# Substitutions in a nanobody against a Leptospira DUF6968 protein

Target, a DUF6968 domain-containing protein from Leptospira (possibly a single domain of it): MKNTYRLGTIIAEREILFQVGKKKSEIHIKIGKPKLHPDPVIRWYCPLQIIGIGSEKAHGAFGSDSIRAIEMAFQMAGLLLVRDIQKLYNLNWLKPEHLYFPPPNNLEELSKNEIHLQKKKKKKKKKLKIKKT

Starting nanobody: QVQLQESGGGLVEAGGSLRLSCLGSGLTSTIIVTGWFRQAPGKEREFVASIYSGDGSTNYADSVKGRFTISRDNAKNTVYLQMSSLKPEDTAVYYCAGLTKEFRVVWGQGTQVTVSS

The two are predicted to dock like this:
Amino acid sequence: MKNTYRLGTIIAEREILFQVGKKKSEIHIKIGKPKLHPDPVIRWYCPLQIIGIGSEKAHGAFGSDSIRAIEMAFQMAGLLLVRDIQKLYNLNWLKPEHLYFPPPNNLEELSKNEIHLQKKKKKKKKKLKIKKT
Amino acid sequence: QVQLQESGGGLVEAGGSLRLSCLGSGLTSTIIVTGWFRQAPGKEREFVASIYSGDGSTNYADSVKGRFTISRDNAKNTVYLQMSSLKPEDTAVYYCAGLTKEFRVVWGQGTQVTVSS
């Protein structure tokens, strides 16, 4: 099941040819224009997508305003890219700054996409459990 | 354009120490991070330690923390792995690798470390 954050207008992008020996990954990172999120608690999101490695699904980085959402998108892109490269090439030494992405400066805020979705799933399970009992 | 060559491997008794060297040649200024990896027979190559060329920050695998130290001598274009309190489980071929600013990973040829019990 995929989150479908549409990129819309691309505001920034980068291509990386990552090479280990004879193996190559042609990676394209795309950052879309920030948008108001349909959930008003979240406020803003900045869509991003990484093509050529990993799941290739679009993600949304959250922020209190459009500038913060963009900041979060660059940090999320670096983190996701490093995770996918490390998994594919078994290179557990990489950090976002090694690929010229900003390091995360607020891991709690960056993980809100996963934590927010996990909290919604936990609340839904609690409601179902209470009805059953 | 960048070549890496490991040296310093050998046979050592458990509890002993050994220092590996990773000598860089060619366009070594393009290397942004250098790491040590190891591969025991029948196992996948695993991360051991890394050092960032910028600020010298280091990372270690949990299995070697407190026993191994990675360091760099920029004047000699050499990255070292000081191994102490060696165990038979540390027996492996040790490789150094570098990531260049062009996003190319370069490997050395490896040096054998054998820790006898």

In the starting model, the site comprised the target's I16–V20 strand and its N90–Y100 stretch of loop and helix. The nanobody's CDR3 ran along the strand, with F103 and V105 making backbone hydrogen bonds to target Q19, while binder V33, F37, F47, A97 and L99 gathered around target W93. Both chains are numbered sequentially, without an antibody scheme.

All structures and binding effects were predictions from modelled interfaces, and none was measured.

## E102R and F103H

Binder E102 grazed target L17, while F103 lay against the hydrophobic patch of target I16, F18, L99 and Y100. Replacing them with arginine and histidine was predicted to be neutral, so the starting design stayed. Both kept the old contacts, suggesting that another flat ring could serve at 103.

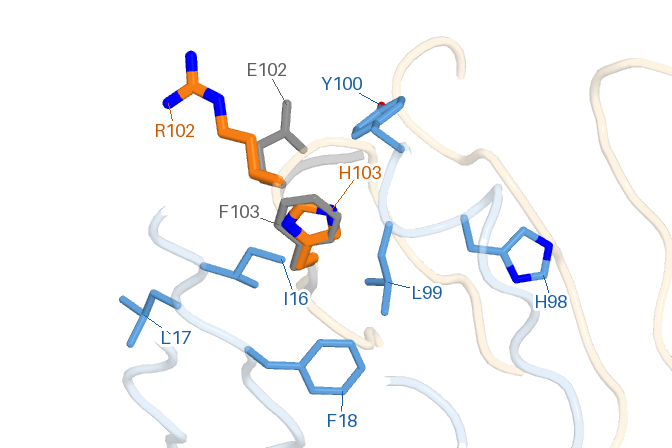
F103H and E102R near target I16–F18 and H98–Y100, with old side chains gray, new ones orange and target residues blue. The close-ups each come from a single predicted structure, whose polar contacts are dashed; a bond that most other predictions lack is treated as absent in the text.

## S57P and F103V

This mutant put proline at binder S57, which had no steady contact, and valine in place of the F103 ring on the patch. Computed binding went down sharply, and the model could not place the nanobody reliably. Valine may have been too short to cover the patch, though proline could also have distorted CDR2.

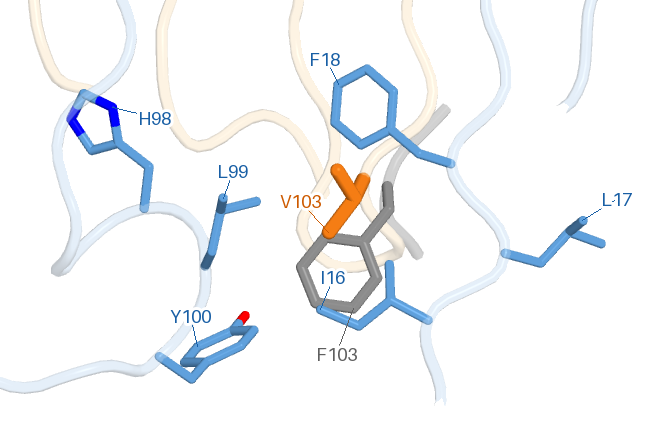
F103V laid onto the earlier pose, beside target I16, F18, L99 and Y100.

## G35F and V105L

Binder G35, just reaching target W93, became phenylalanine, and V105, against target F18 and V20, became leucine. The pair was predicted to be severely damaging, with no dependable pose. A ring may not have fitted where glycine had been, but the leucine could share the blame.

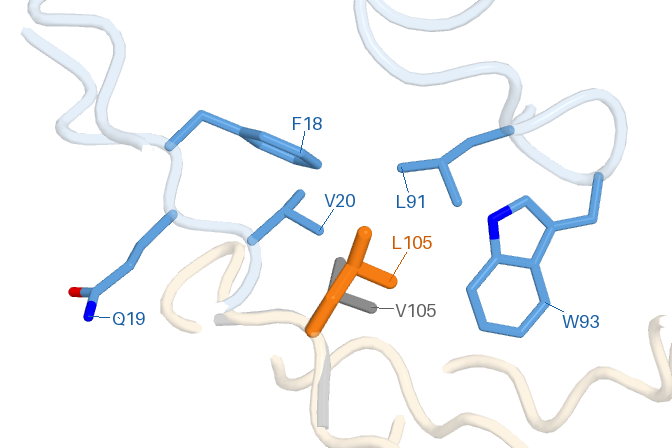
V105L laid onto the earlier pose, near target F18, V20 and W93.

## I32T and F103Y

Threonine replaced binder I32, which rested on target H98, and F103 on the patch gained a hydroxyl. Predicted affinity increased, making this the best design so far. Y103 retained the ring's packing and the backbone bond to target Q19, while T32 only brushed target H98 and Y100. These contacts did not explain the gain, and both substitutions went forward.

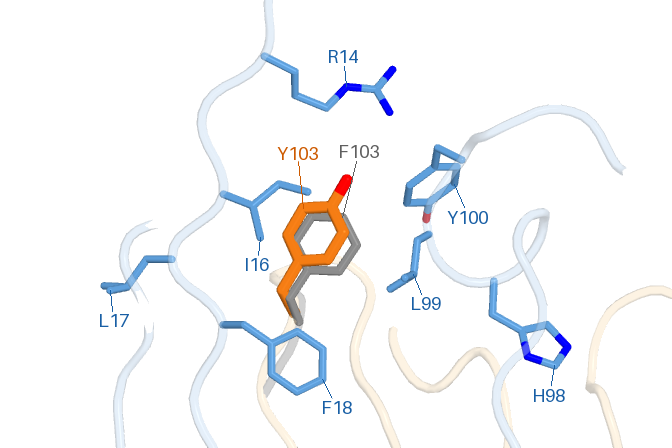
F103Y among target R14, I16, F18, L99 and Y100.

## L99F and V105F

Binder L99 and V105 both touched target F18, with V105 also meeting V20 and the Q19 backbone. With phenylalanine at both, predicted affinity was far lower. No convincing pose emerged, perhaps because this version of the interface could not accommodate the larger rings.

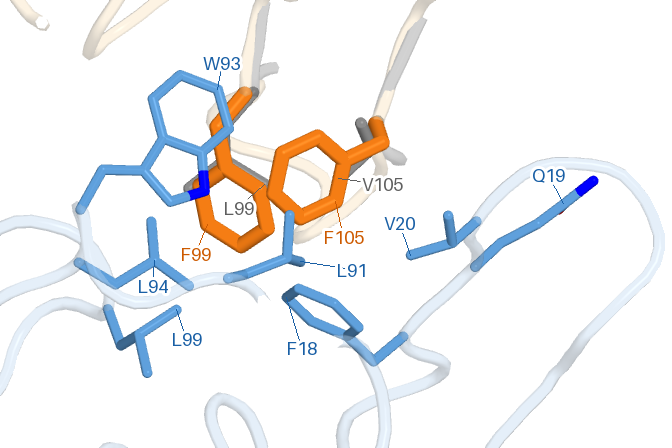
L99F and V105F laid onto the earlier pose, near target F18, V20 and W93.

## L99F and K101M

Phenylalanine again replaced binder L99 on target F18, now with methionine for K101, which skimmed target Y100. The mutant was predicted to be strongly deleterious and had no reliable placement. Suspicion fell on the shared L99F in this background, although it had not been tested alone.

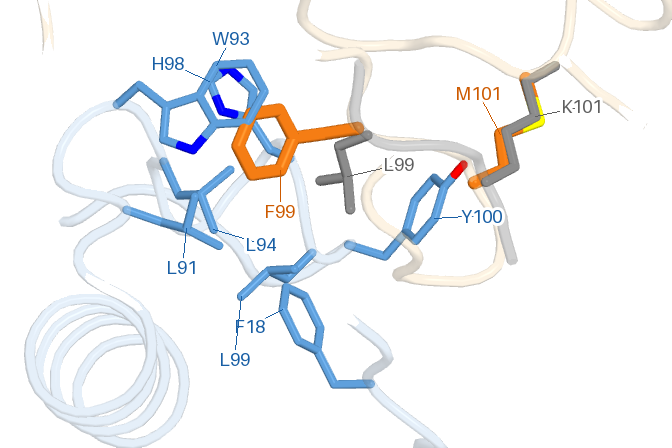
L99F and K101M laid onto the earlier pose, near target F18, W93 and Y100.

## V33R, T34G and S50T

These substitutions clustered around target W93: binder V33 touched it and H98, S50 leaned on it, and T34 just reached it. Computed binding fell steeply, leaving the pose uncertain. A charged arginine may have suited the tryptophan's surroundings poorly, and glycine could have loosened the base of CDR1.

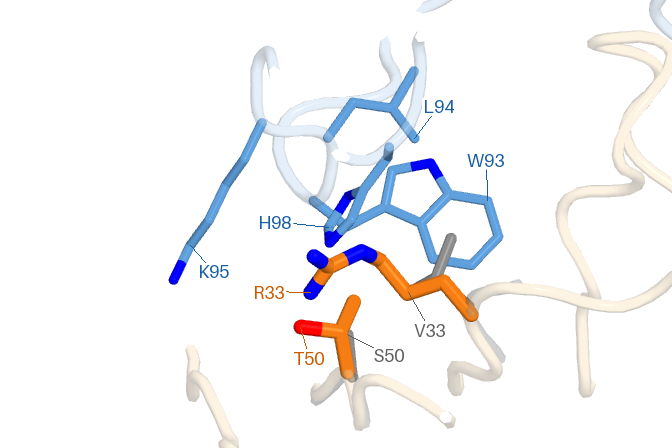
V33R and S50T laid onto the earlier pose, beside target W93 and H98.

## E102D, Y103S and R104Q

Binder E102 lay at the edge of target L17, Y103 covered the patch, and R104 rested on target Q19. Changing all three was predicted to be highly damaging. The model found no trustworthy pose, and losing the ring at 103 seemed the likeliest cause.

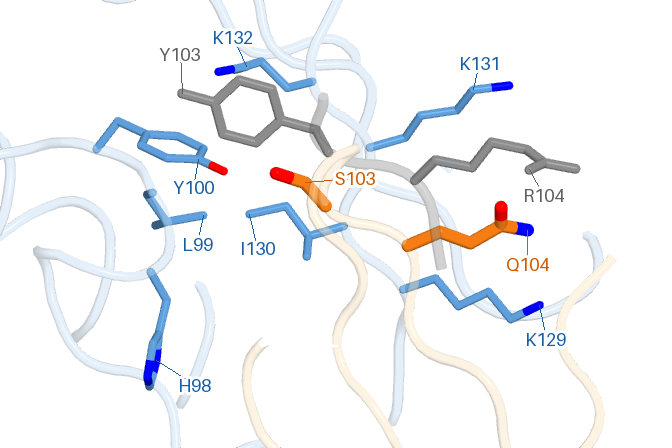
Y103S and R104Q with target H98–Y100 and K129–K132.

## V33L and N59E

Binder V33, against target W93 and H98, became leucine, and N59, a CDR2 residue without a steady partner, became glutamate. Computed binding went up substantially, and this became the best design so far. L33 kept both neighbours, E59 formed a salt bridge with target K95, and binder V105 now reached W93. Fuller hydrophobic packing and the new charge pair could each have helped, but their contributions could not be separated.

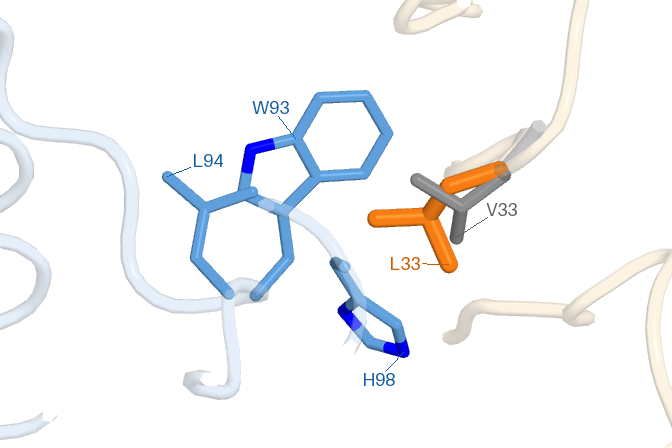
V33L beside target W93, L94 and H98, with the old binder laid onto the new pose.

## L99F, K101V and V105F

By now binder L99 touched target F18, W93 and H98, K101 grazed Y100, and V105 met F18, V20, W93 and the Q19 backbone. The triple substitution was predicted to be advantageous and was carried forward.

The pose shifted. Binder F99 lay against target I16, F18, L99 and Y100, its backbone hydrogen-bonding to Y100. V101 packed against that tyrosine, and the backbone of binder T30 bonded to it too. F105 kept only target F18, while Y103 now reached target R14 and paired with the L17 backbone. Binder F37 left target L91 and W93 to join binder R45 on target V20, and E59 lost its packing with target K95.

The same two phenylalanines had fared badly earlier. Presumably V101, the L33/E59 background or both allowed an arrangement with room for them.

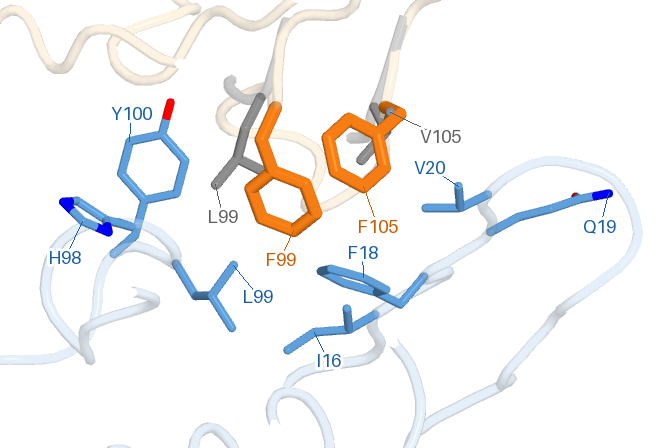
L99F and V105F near target I16, F18, V20 and Y100, with the old binder laid onto the new pose.

## T32K, Y103L and F105V

In the shifted pose, binder T32 hydrogen-bonded to target Y100, Y103 to target R14 and the L17 backbone, and F105 touched target F18. Predicted affinity decreased greatly with these three replaced. K32 kept the backbone bond but lost threonine's side-chain bond. L103 still packed against target R14, I16 and Y100 without either hydrogen bond, and binder Y52 left target E97. The lost polar contacts probably mattered, even though V105 picked up a backbone bond to L17.

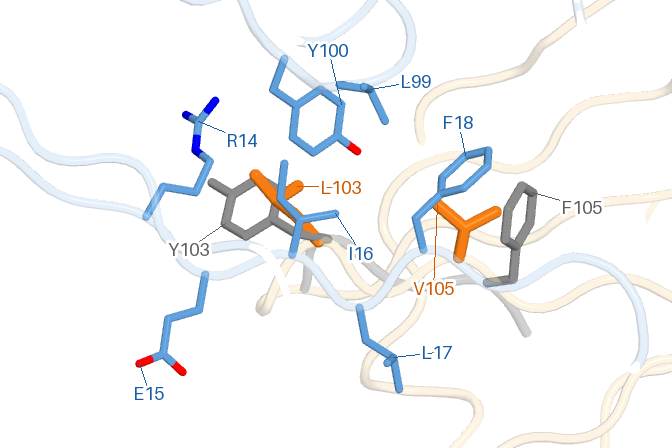
Y103L and F105V beside target R14–F18, L99 and Y100.

## F99L, V101E and Y103T

Binder F99 spanned the patch, V101 touched target Y100, and Y103 lay across target R14, I16 and Y100. For this mutant, predicted affinity was much lower. Leucine at 99 packed only against target F18, E101 stayed on Y100, and T103 met the patch but lost target R14 and L17. Smaller side chains apparently could not stand in for the two rings.

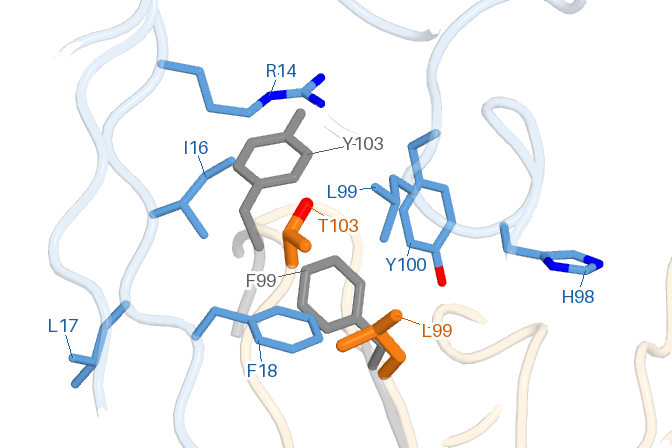
Y103T and F99L near target R14, I16, F18 and Y100.

## E59N, F99L and V101E

Here F99L on the patch and V101E on target Y100 came with reversion of binder E59, now against target W93. Computed binding went down. N59 and E101 kept their predecessors' partners, but binder L99 lost target I16 and F18, and new contacts from F105 and W107 to the target strand evidently did not compensate. The loss was milder than in the previous mutant, consistent with a benefit from keeping Y103.

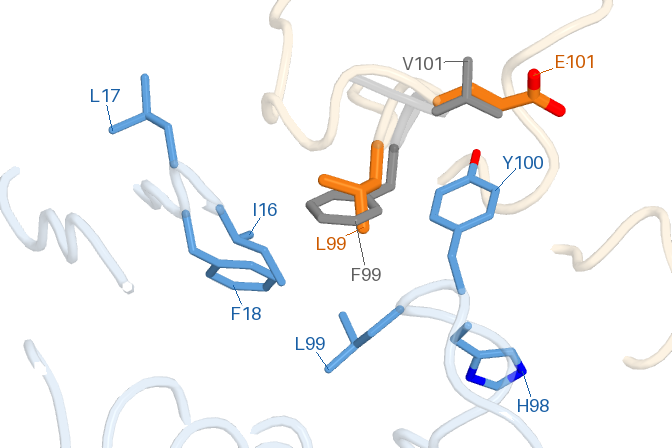
F99L and V101E beside target I16, F18, L99 and Y100.

## Y52V and Y103W

Binder Y52, on target E97 and H98, shrank to valine, while Y103, hydrogen-bonded to target R14, grew to tryptophan. This was predicted to be very deleterious, and the pose was unreliable. Tryptophan lacks the hydroxyl and may have been too bulky, while valine may have left the helix uncovered.

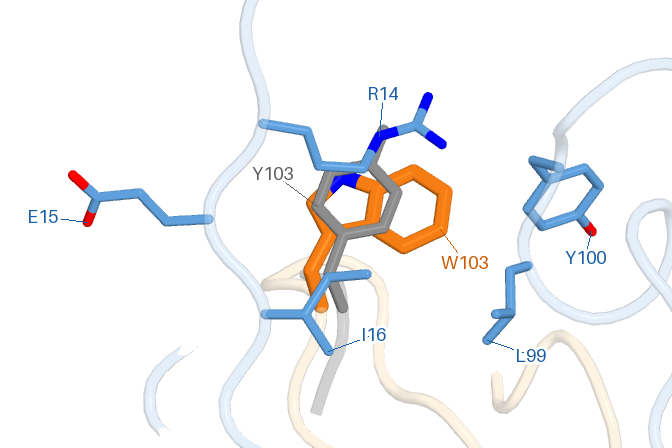
Y103W near target R14, I16 and Y100.

## I31E, S50W and Y103D

Acidic residues replaced binder I31, at the fringe of target Y100, and Y103, on target R14, I16 and Y100; tryptophan replaced S50 against target W93. Computed binding dropped heavily, with no credible pose. Any attraction between aspartate and R14 was probably outweighed by the missing ring or by crowding at W93.

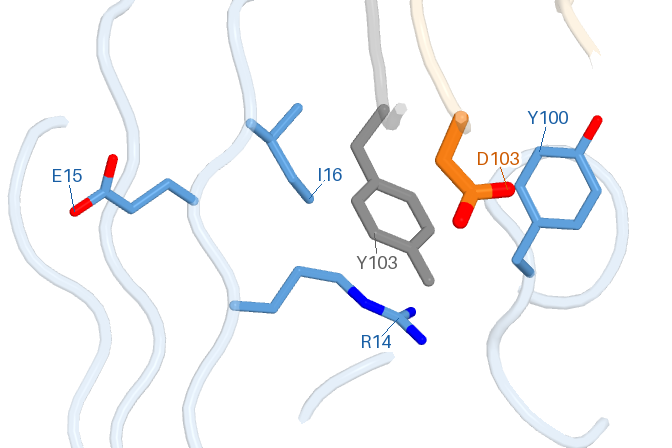
Y103D laid onto the earlier pose, beside target R14, E15, I16 and Y100.

## Y52F and T100Q

Binder Y52, against target E97 and H98, lost its hydroxyl, and T100, scarcely touching target Y100, became glutamine. The pair was predicted to be tolerated, without a gain, and was not kept. Contacts were unchanged, suggesting that the ring did the work at 52.

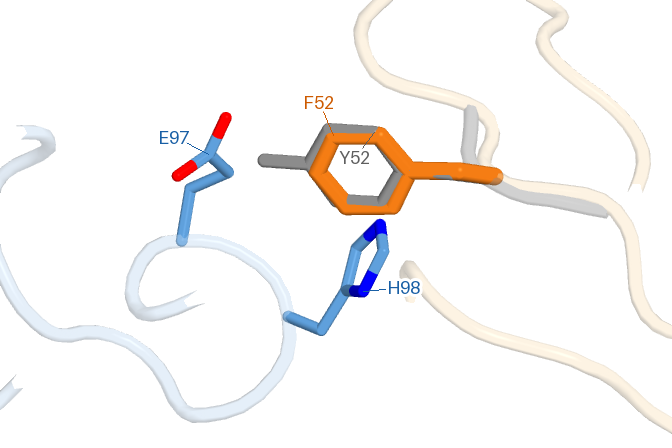
Y52F against target E97 and H98.

## I31Y and E59M

Tyrosine replaced binder I31, which grazed target Y100, and methionine replaced E59 on target W93. Predicted affinity decreased. Both kept the old contacts, and binder F37 and F105 even gained target L91 and L17, respectively, so the contacts offered no explanation.

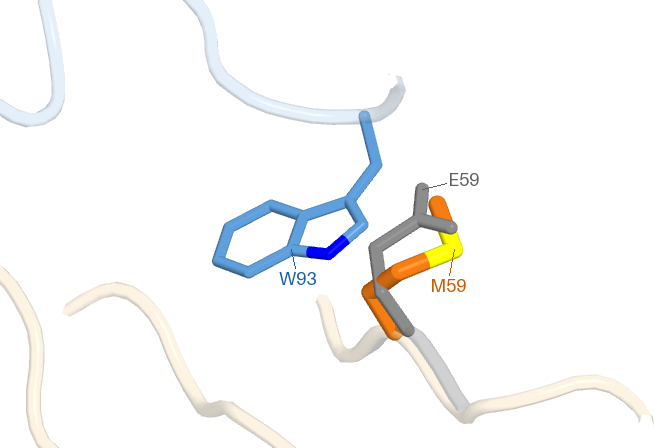
E59M beside target W93.

## T32R and T100V

Binder T32, bonded to target Y100 through both backbone and side chain, became arginine, and the marginal T100, also near Y100, became valine. Computed binding went down markedly. R32 hydrogen-bonded to Y100 and the target H98 backbone, but the backbone bonds from binder positions 30 and 32 disappeared, and V100 made no steady contact. Binder F37 and R45 left target V20, with F37 returning to L91 and W93. The long arginine may have displaced CDR1 and tilted the nanobody.

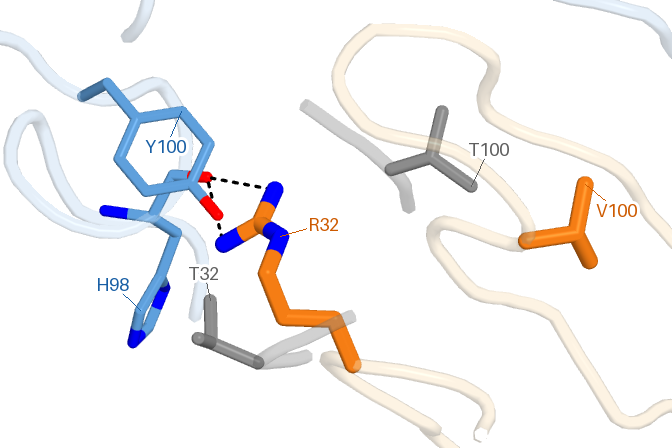
T32R and T100V near target H98 and Y100.

## The final design

The best design overall came from the L99F, K101V and V105F mutant: QVQLQESGGGLVEAGGSLRLSCLGSGLTSTITLTGWFRQAPGKEREFVASIYSGDGSTEYADSVKGRFTISRDNAKNTVYLQMSSLKPEDTAVYYCAGFTVEYRFVWGQGTQVTVSS

It carried I32T, V33L, N59E, L99F, K101V, F103Y and V105F. Its interface was modelled with confidence, and its predicted affinity was far higher than that of the starting nanobody.

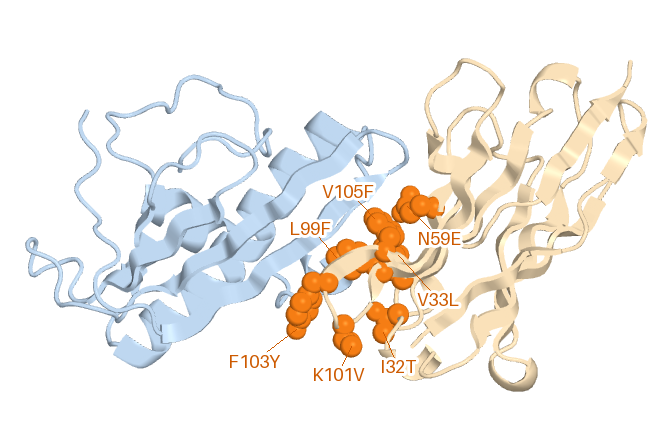
The final complex, with the target pale blue, the binder pale orange and the substituted side chains as orange spheres.

## What this target wants from a binder

The predictions favored an aromatic CDR3 over target I16, F18, L99 and Y100, with backbone pairing to the target strand. The best arrangement had binder F99 on that patch, V101 on Y100, F105 on F18 and Y103 reaching R14. The phenylalanines at 99 and 105 were favored only alongside L33, E59 and V101, in a shifted pose.

Elsewhere, the models favored a small polar threonine at binder 32 to bond with target Y100, a hydrophobic leucine at 33 against W93 and H98, and tyrosine or phenylalanine at 52 against E97 and H98. Small S50 and acidic E59 also bordered target W93, though the glutamate's advantage was unexplained once it had left K95.

Predicted binding fell whenever binder 103 became nonaromatic or tryptophan, 32 or 33 became long and basic, 35 or 50 grew, or F99 reverted to leucine. Because every mutant combined substitutions, these remain inferences, but they are the changes the predictions suggest avoiding.